The target is a bacterial DUF6810 domain-containing protein.

Target sequence: MKVTKIKYYLLLIIIIGCTNQDTNFIEIEQFNNNGSYLNIDNFKNIGFKVLKEYDVSGLENADSAFFGWMKDELNNTYDYELRFYDTHDNAINSVGIIEEIIGEDAILASRDVAWKEGNSDRRVNRRGAGSGPGSAKAKYLHYIIYGNTVILCEGLSVEESKKICTNFINQIIQ

Starting binder sequence: SYEGFSPEQRAKALRELYLDYVDNQAKLKKRLAKAGGFEGNRKYIKRREKEAKENFIKKAKEILQ

Here is the predicted structure of the unmutated complex.
Amino acid sequence: MKVTKIKYYLLLIIIIGCTNQDTNFIEIEQFNNNGSYLNIDNFKNIGFKVLKEYDVSGLENADSAFFGWMKDELNNTYDYELRFYDTHDNAINSVGIIEEIIGEDAILASRDVAWKEGNSDRRVNRRGAGSGPGSAKAKYLHYIIYGNTVILCEGLSVEESKKICTNFINQIIQ
Amino acid sequence: SYEGFSPEQRAKALRELYLDYVDNQAKLKKRLAKAGGFEGNRKYIKRREKEAKENFIKKAKEILQ
Repeated sequence: MKVTKIKYYLLLIIIIGCTNQDTNFIEIEQFNNNGSYLNIDNFKNIGFKVLKEYDVSGLENADSAFFGWMKDELNNTYDYELRFYDTHDNAINSVGIIEEIIGEDAILASRDVAWKEGNSDRRVNRRGAGSGPGSAKAKYLHYIIYGNTVILCEGLSVEESKKICTNFINQIIQ
Repeated sequence: SYEGFSPEQRAKALRELYLDYVDNQAKLKKRLAKAGGFEGNRKYIKRREKEAKENFIKKAKEILQ
């Protein structure tokens, strides 16, 4: 009930009314089969800045993948990874490989991940941070599959990453 | 390559490989428990468990050679 979810969100905003940051928030379903077919130009058009294009030869059925950043309306900069497939079904079939690098259960050792391209970009590392198990963390804590597009969103918590992902997508769909 | 490594250096390399393998398998098991009825994801995780075991055996043999 993807469309009805938006209706419930709008009604909830009117009733609650006490969190201004949520008044423009339209919740986006994590696995959103909406018929959209996007490419990198759709994201560049709204201000997404590409830092790298990844070699997708190790990413089954992917057409392209990118690492980059964009500012939100408060001038905060967030990192994203975008992966483009030819169909929603192919994007959905990639959930297993996505979840290898998401959140607290991410595989940290590059030799153990299925797709090694871009692995260092998916870690939160600081200069001087140790190399032990607790010194690196996954950068991306939430993802959305929107039409043919996989979107990985950085954040300091799962909740923040969900909001960042939702805000990002809302800028695209206007 | 492990050419020129002492027996002690090879034992250390094998221990590190094993500990990483155990950590990886624990994470895969945890993700399998969370996957629920998502059949495609469960099949992927089980395949990755098998591949990690095969890779561990292969690399362990290289260390001990």

All structures and binding outcomes described here are computed predictions, with no experimental measurement behind them.

## Variant 1: Arg48Pro

Versus the starting design, which is the initial baseline, a binder with proline in place of Arg48 is predicted to bind worse. From the binder's second helix, Arg48 forms a salt bridge with target Glu100, hydrogen-bonds to the backbone of target Asp112 and rests against target Ala114. The variant cannot be placed reliably on the target. Proline lacks arginine's charge and reach, and may also distort the helix.

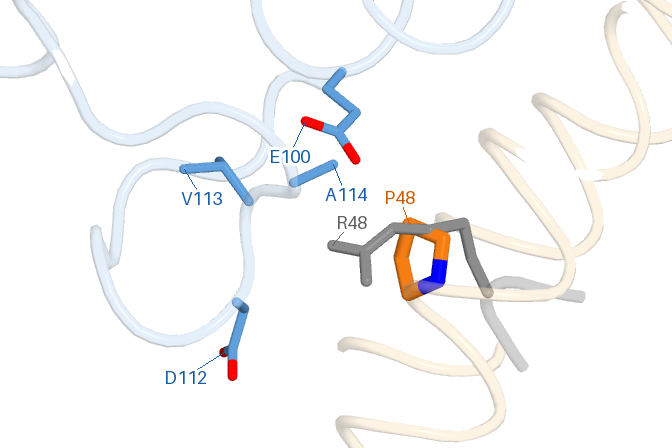
Proline (orange) in place of binder Arg48 (gray), with target Glu100, Asp112 and Ala114 in blue. Dashes in these pictures mark polar contacts in a single prediction; some don't hold up in repeat predictions, and the text doesn't count them.

## Variant 2: Tyr44Lys

The variant with lysine in place of Tyr44 is predicted to bind less strongly than the baseline. Tyr44, also in the second helix, lies against Gly96 and Ile97 of a target helix and hydrogen-bonds to target Glu100. No dependable binding mode emerges with lysine, whose flexible, charged chain probably covers this patch less well than a flat ring.

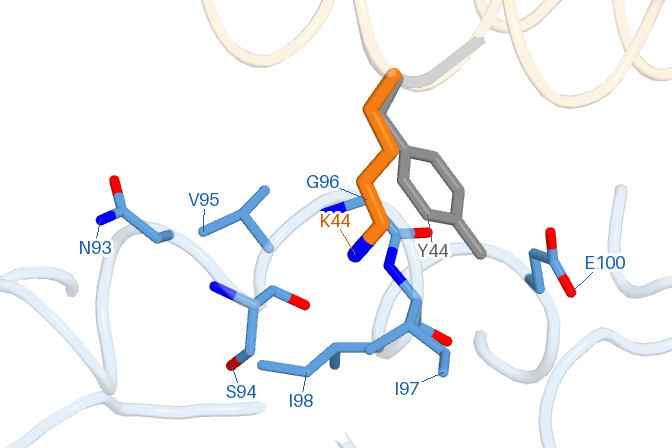
Lysine in place of binder Tyr44, overlaid on the baseline pose, with target Gly96, Ile97 and Glu100.

## Variant 3: Asp20Trp

Tryptophan in place of Asp20 gives a design that underperforms the baseline in the prediction. Asp20, in the binder's first helix, forms a salt bridge with target Arg111. The variant's position on the target is uncertain, so either the lost charge pairing or the added bulk could be responsible.

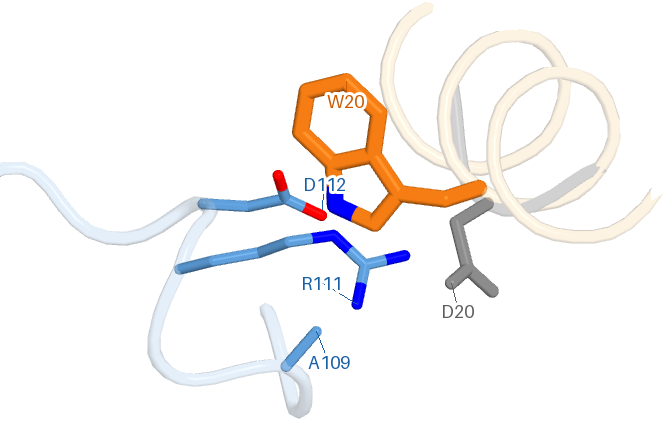
Tryptophan in place of binder Asp20, overlaid on the baseline pose, with target Ala109, Arg111 and Asp112.

## Variant 4: Tyr44Met

With methionine in place of Tyr44, the binder is expected to underperform the baseline. The modelled complex is too uncertain to assign contacts. Methionine is hydrophobic, but has neither the ring that covers target Gly96 and Ile97 nor the hydroxyl that reaches target Glu100, which suggests that hydrophobicity alone is insufficient here.

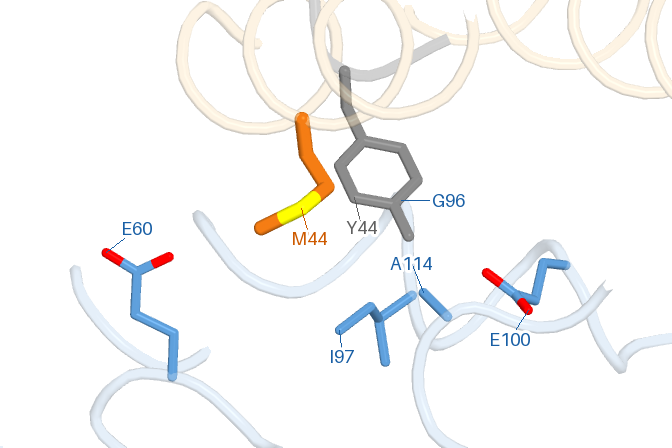
Methionine in place of binder Tyr44, with target Gly96, Ile97 and Glu100.

## Variant 5: Tyr44Arg

Compared with the baseline, arginine in place of Tyr44 weakens predicted binding. Arginine could in principle pair with target Glu100, but no well-defined complex results. As with lysine, a positive charge appears not to make up for tyrosine's fit against the target helix.

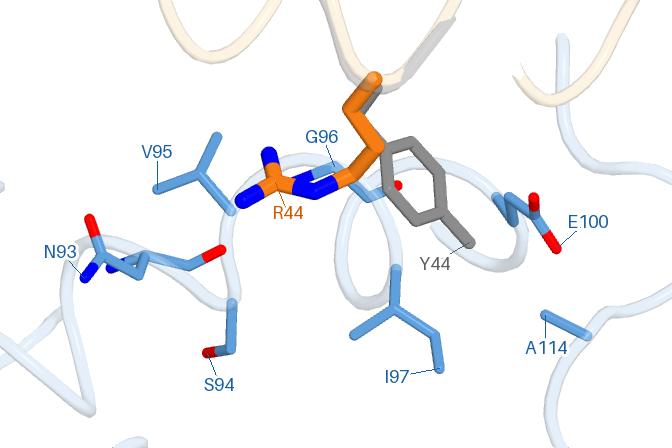
Arginine in place of binder Tyr44, overlaid on the baseline pose, with target Gly96, Ile97 and Glu100.

## Variant 6: Lys30Tyr

The variant carrying tyrosine in place of Lys30 is computed to bind less strongly than the baseline. Lys30, in the first helix, forms salt bridges with Glu104 and Asp105 in a target loop and packs against the latter. Tyrosine's contacts cannot be assigned with confidence, but the loss of positive charge beside this acidic loop is a likely cost.

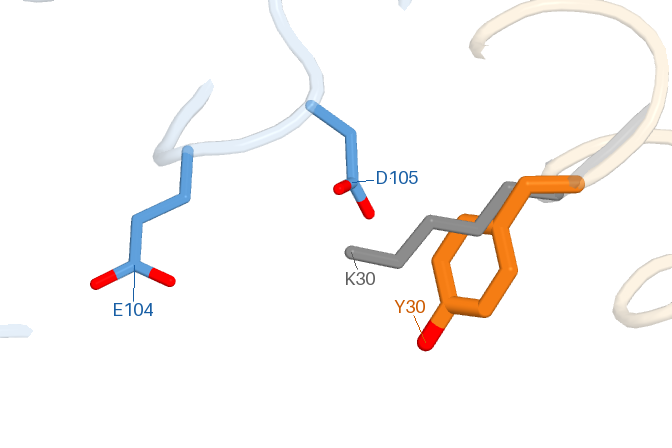
Tyrosine in place of binder Lys30, with target Glu104 and Asp105.

## Variant 7: Lys30Gln

Glutamine in place of Lys30 leaves predicted binding below the baseline. This variant also lacks a reliable placement. Glutamine is polar and flexible but cannot form lysine's salt bridges with target Glu104 and Asp105, which again points to a need for charge.

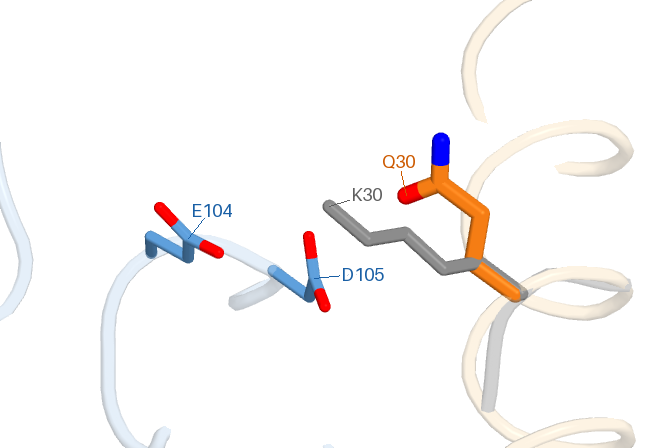
Glutamine in place of binder Lys30, overlaid on the baseline pose, with target Glu104 and Asp105.

## Variant 8: Asn41Glu

With glutamate in place of Asn41, the binder is predicted to underperform the baseline. Asn41, in the second helix, only grazes target Val95, Gly96 and Glu99. How the variant would sit is unresolved, although repulsion between the new carboxylate and target Glu99 is plausible.

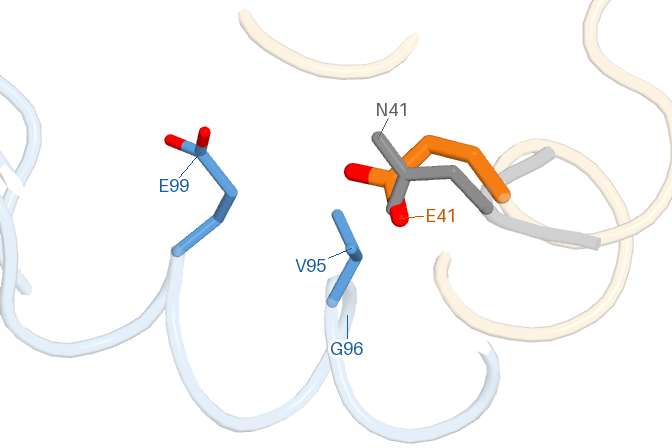
Glutamate in place of binder Asn41, with target Val95, Gly96 and Glu99.

## Variant 9: Lys30Arg

Versus the baseline, a binder with arginine in place of Lys30 is predicted to bind far better. Arg30 keeps the packing and salt bridge with target Asp105 but gives up the bridge to target Glu104. Neighbouring binder Arg31 now also packs against Asp105.

Unlike tyrosine and glutamine, arginine preserves the positive charge. Its broad guanidinium group may engage the Asp105 carboxylate better than lysine's amine does, and so help seat the helix on the loop. This variant becomes the baseline.

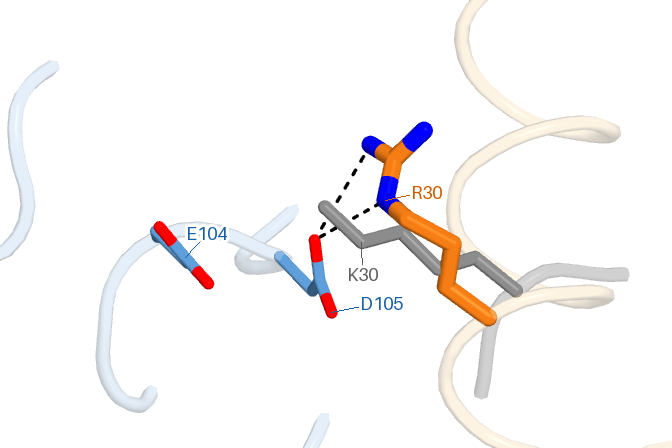
Arginine in place of binder Lys30, with target Glu104 and Asp105.

## Variant 10: Phe38Tyr

The variant with tyrosine in place of Phe38 is expected to bind less strongly than the new baseline. Phe38, in a binder loop, packs against target Phe31 and Val95, whereas tyrosine makes no consistent target contact. Its hydroxyl may be poorly suited to this nonpolar patch. Elsewhere, binder Arg31 loses its packing against target Asp105, and binder Lys59 comes close to the similarly charged target Arg111.

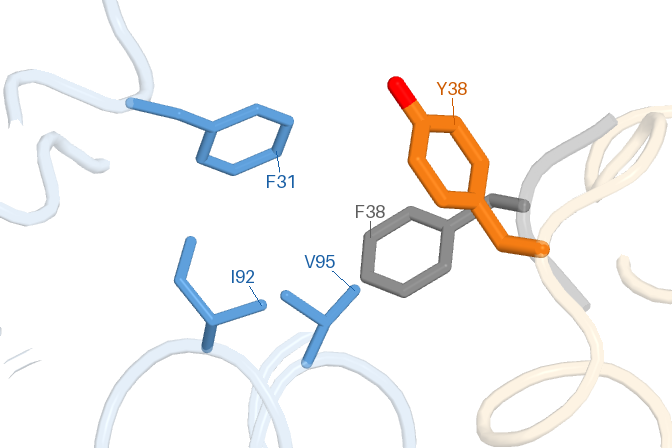
Tyrosine in place of binder Phe38, with target Phe31, Ile92 and Val95.

## Variant 11: Lys59Glu

Glutamate in place of Lys59 gives a design that outperforms the baseline in the prediction. At this second-helix position, the old and new side chains both make only marginal contact with target Arg111. Reversing the charge probably turns a repulsion into an attraction, which can act without close contact.

Other contacts shift too. Binder Asn24 gains a hydrogen bond to target Asp112, binder Leu28 packs against target Ile107, and binder Arg31 trades its packing against target Asp105 for a salt bridge with target Glu100. Binder Lys27 stops packing against target Ala106, and binder Asn55 loses its hydrogen bond to target Asp112. The change is carried forward alongside Arg30.

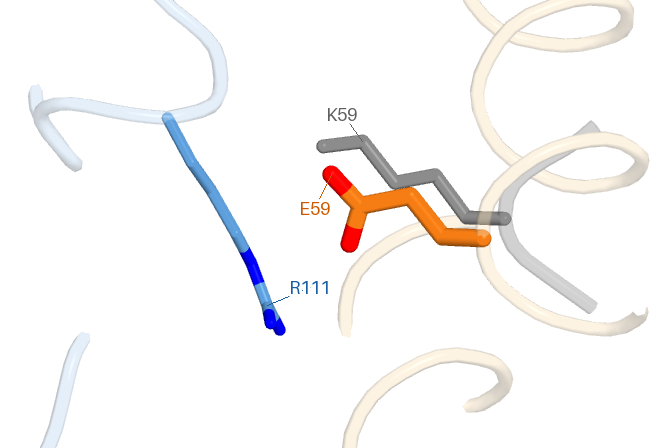
Glutamate in place of binder Lys59, with target Arg111.

## Variant 12: Tyr44Val

With valine in place of Tyr44, the binder is predicted to fall far short of the baseline. No trustworthy arrangement of the complex is obtained. Valine is probably too short to reproduce tyrosine's contacts with target Gly96, Ile97 and Glu100, and its branching near the backbone is unfavourable in a helix.

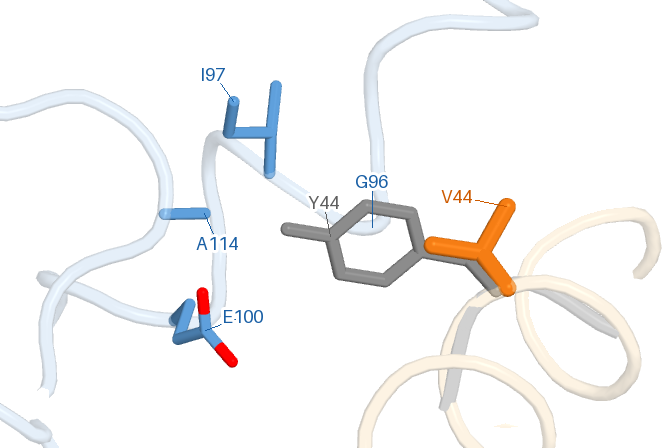
Valine in place of binder Tyr44, overlaid on the baseline pose, with target Gly96, Ile97 and Glu100.

## Variant 13: Arg48Leu

Relative to the baseline, leucine in place of Arg48 makes predicted binding far worse. Here Arg48 packs against target Glu100 and Ala114, pairs with the Glu100 charge and hydrogen-bonds to the target backbone at Asp112. The variant has no clear binding mode. Leucine suits helices yet loses out as proline does, suggesting that arginine's own interactions matter.

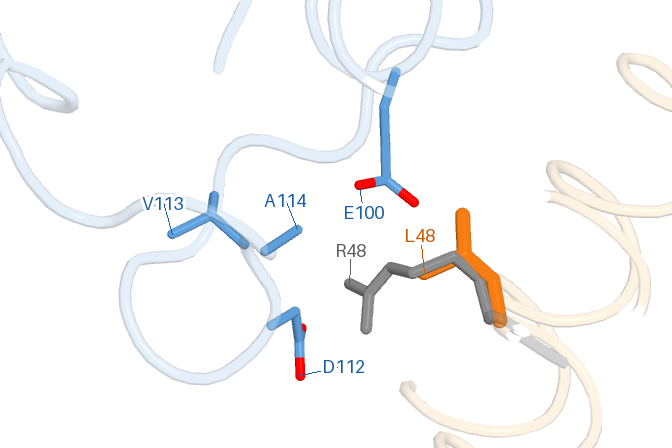
Leucine in place of binder Arg48, overlaid on the baseline pose, with target Glu100, Asp112 and Ala114.

## Variant 14: Tyr44Met

Assessed now alongside Arg30 and Glu59, methionine in place of Tyr44 gives far weaker computed binding than the baseline. The binder's placement is again uncertain. The improvements elsewhere apparently do not compensate for removing the ring that lies over target Gly96 and Ile97.

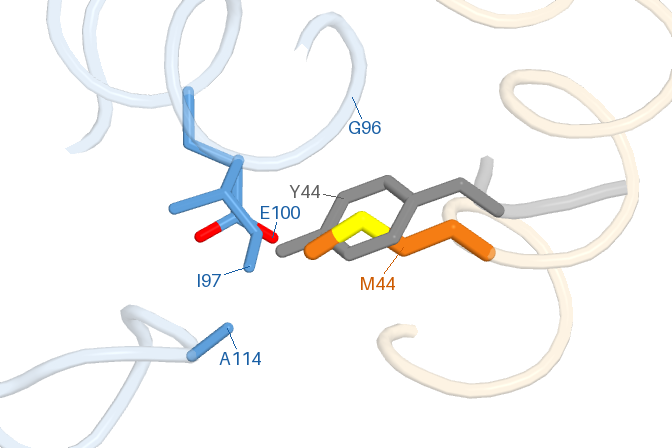
Methionine in place of binder Tyr44, with target Gly96, Ile97, Glu100 and Ala114.

## Variant 15: Ala52Val

Valine in place of Ala52 lifts predicted binding above the baseline. Ala52, in the second helix, has no persistent contact with the target, while valine reaches target Asp112 and packs against it, probably filling a small gap.

Binder Tyr2 also gains a hydrogen bond to target Arg111, and binder Asp20 and Asn24 gain hydrogen bonds to target Ser110. Binder Tyr44 loses its hydrogen bond to target Glu100, which suggests that its ring matters more than its hydroxyl. Val52 joins Arg30 and Glu59 in the baseline.

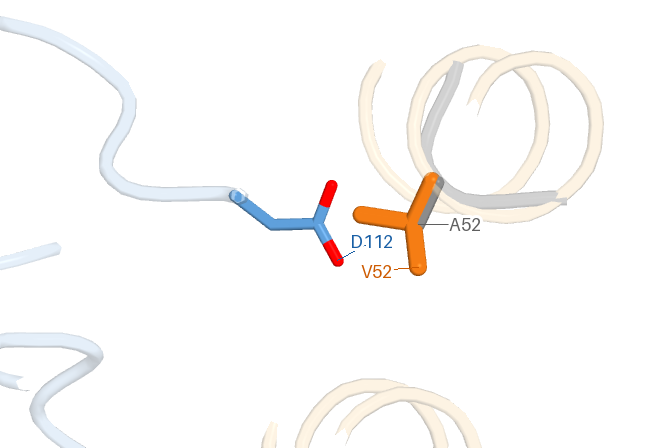
Valine in place of binder Ala52, with target Asp112.

## Variant 16: Asn41Phe

With phenylalanine in place of Asn41, the binder is expected to underperform the baseline. Asn41 by now packs against target Val95 and hydrogen-bonds to target Glu99. Phenylalanine lies against target Val95, Gly96 and Glu99 but, like glutamate, has no side-chain donor for that bond.

Binder Arg31 also rearranges. It loses its packing and salt bridge with target Glu100 and its hydrogen bond to the target backbone at Gly96. Instead it pairs with target Glu99 and bonds to the target backbone at Glu99 and Ile102. Either effect could outweigh the added packing.

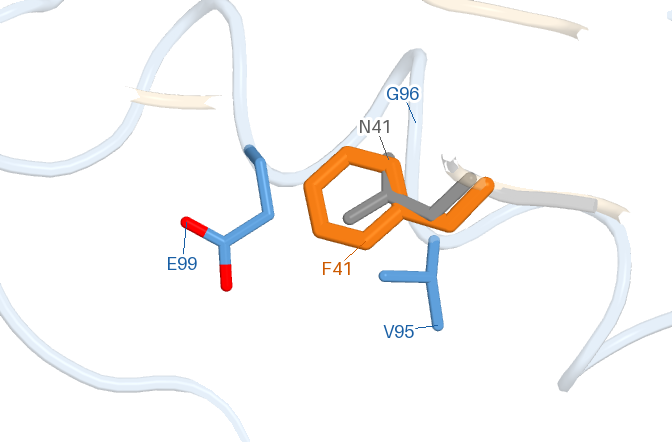
Phenylalanine in place of binder Asn41, with target Val95, Gly96 and Glu99.

## Variant 17: Arg31Phe

Versus the baseline, a binder with phenylalanine in place of Arg31 is predicted to bind far worse. From the first helix, Arg31 packs against target Glu99, Glu100 and Asp105, forms a salt bridge with Glu100 and hydrogen-bonds to the target backbone at Gly96. Phenylalanine retains only the packing against Glu100 and Asp105, and a nonpolar ring probably leaves these charges poorly compensated.

Binder Asn24, Lys27 and Arg30 also lose packing against target Ile107, Ala106 and Asp105, respectively. New contacts do not offset the losses: binder Lys27 packs against target Ile107, binder Asn41 bonds to the target's Gly96 backbone, and binder Tyr44 regains its hydrogen bond to target Glu100.

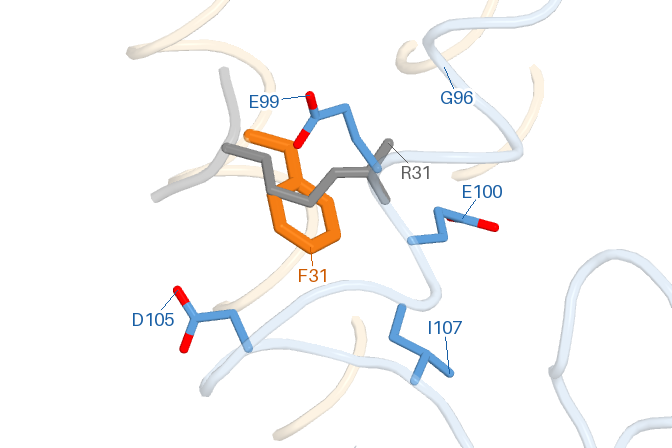
Phenylalanine in place of binder Arg31, with target Gly96, Glu99, Glu100 and Asp105.

## Final design and target preferences

The best design is variant 15, which carries arginine in place of Lys30, valine in place of Ala52 and glutamate in place of Lys59. It is predicted to bind far better than the starting design, and its interface is modelled with confidence.

Final binder sequence: SYEGFSPEQRAKALRELYLDYVDNQAKLKRRLAKAGGFEGNRKYIKRREKEVKENFIKEAKEILQ

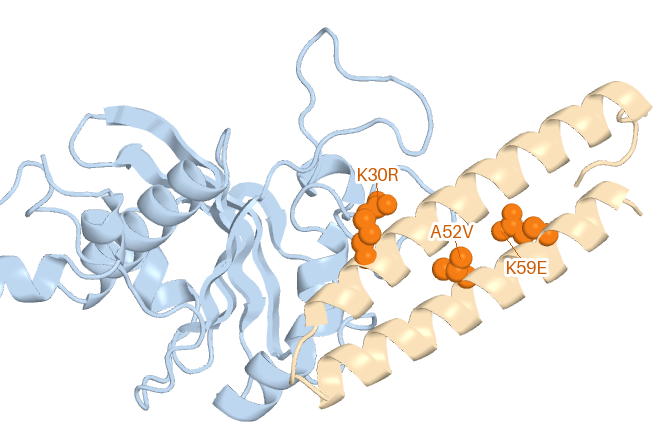
The final complex, with the target in pale blue, the binder in pale orange and the side chains that differ from the start as orange spheres.

The predictions favour positive side chains facing the target's acidic helix and loop. Binder Arg31 and Arg48 pair with target Glu100 and also bond to the target backbone, while binder Arg30 and Lys34 pair with target Asp105. At position 30, arginine is strongly preferred to lysine. Near target Arg111 the preference reverses, and binder Glu59 forms a salt bridge with it in the final model.

For packing, the predictions favour tyrosine at binder position 44 over target Gly96 and Ile97, valine at 52 against target Asp112, and phenylalanine rather than tyrosine at 38. Binder Leu28 adds contact with target Ile107, and the small polar binder residues Asp20, Asn24 and Asn41 supply hydrogen bonds.

The changes to avoid, on these predictions, are removing the positive charge at binder position 30, 31 or 48, replacing the ring at 44 with an aliphatic or basic side chain, adding a bulky aromatic at 20 or 41, and placing a negative charge at 41 beside target Glu99.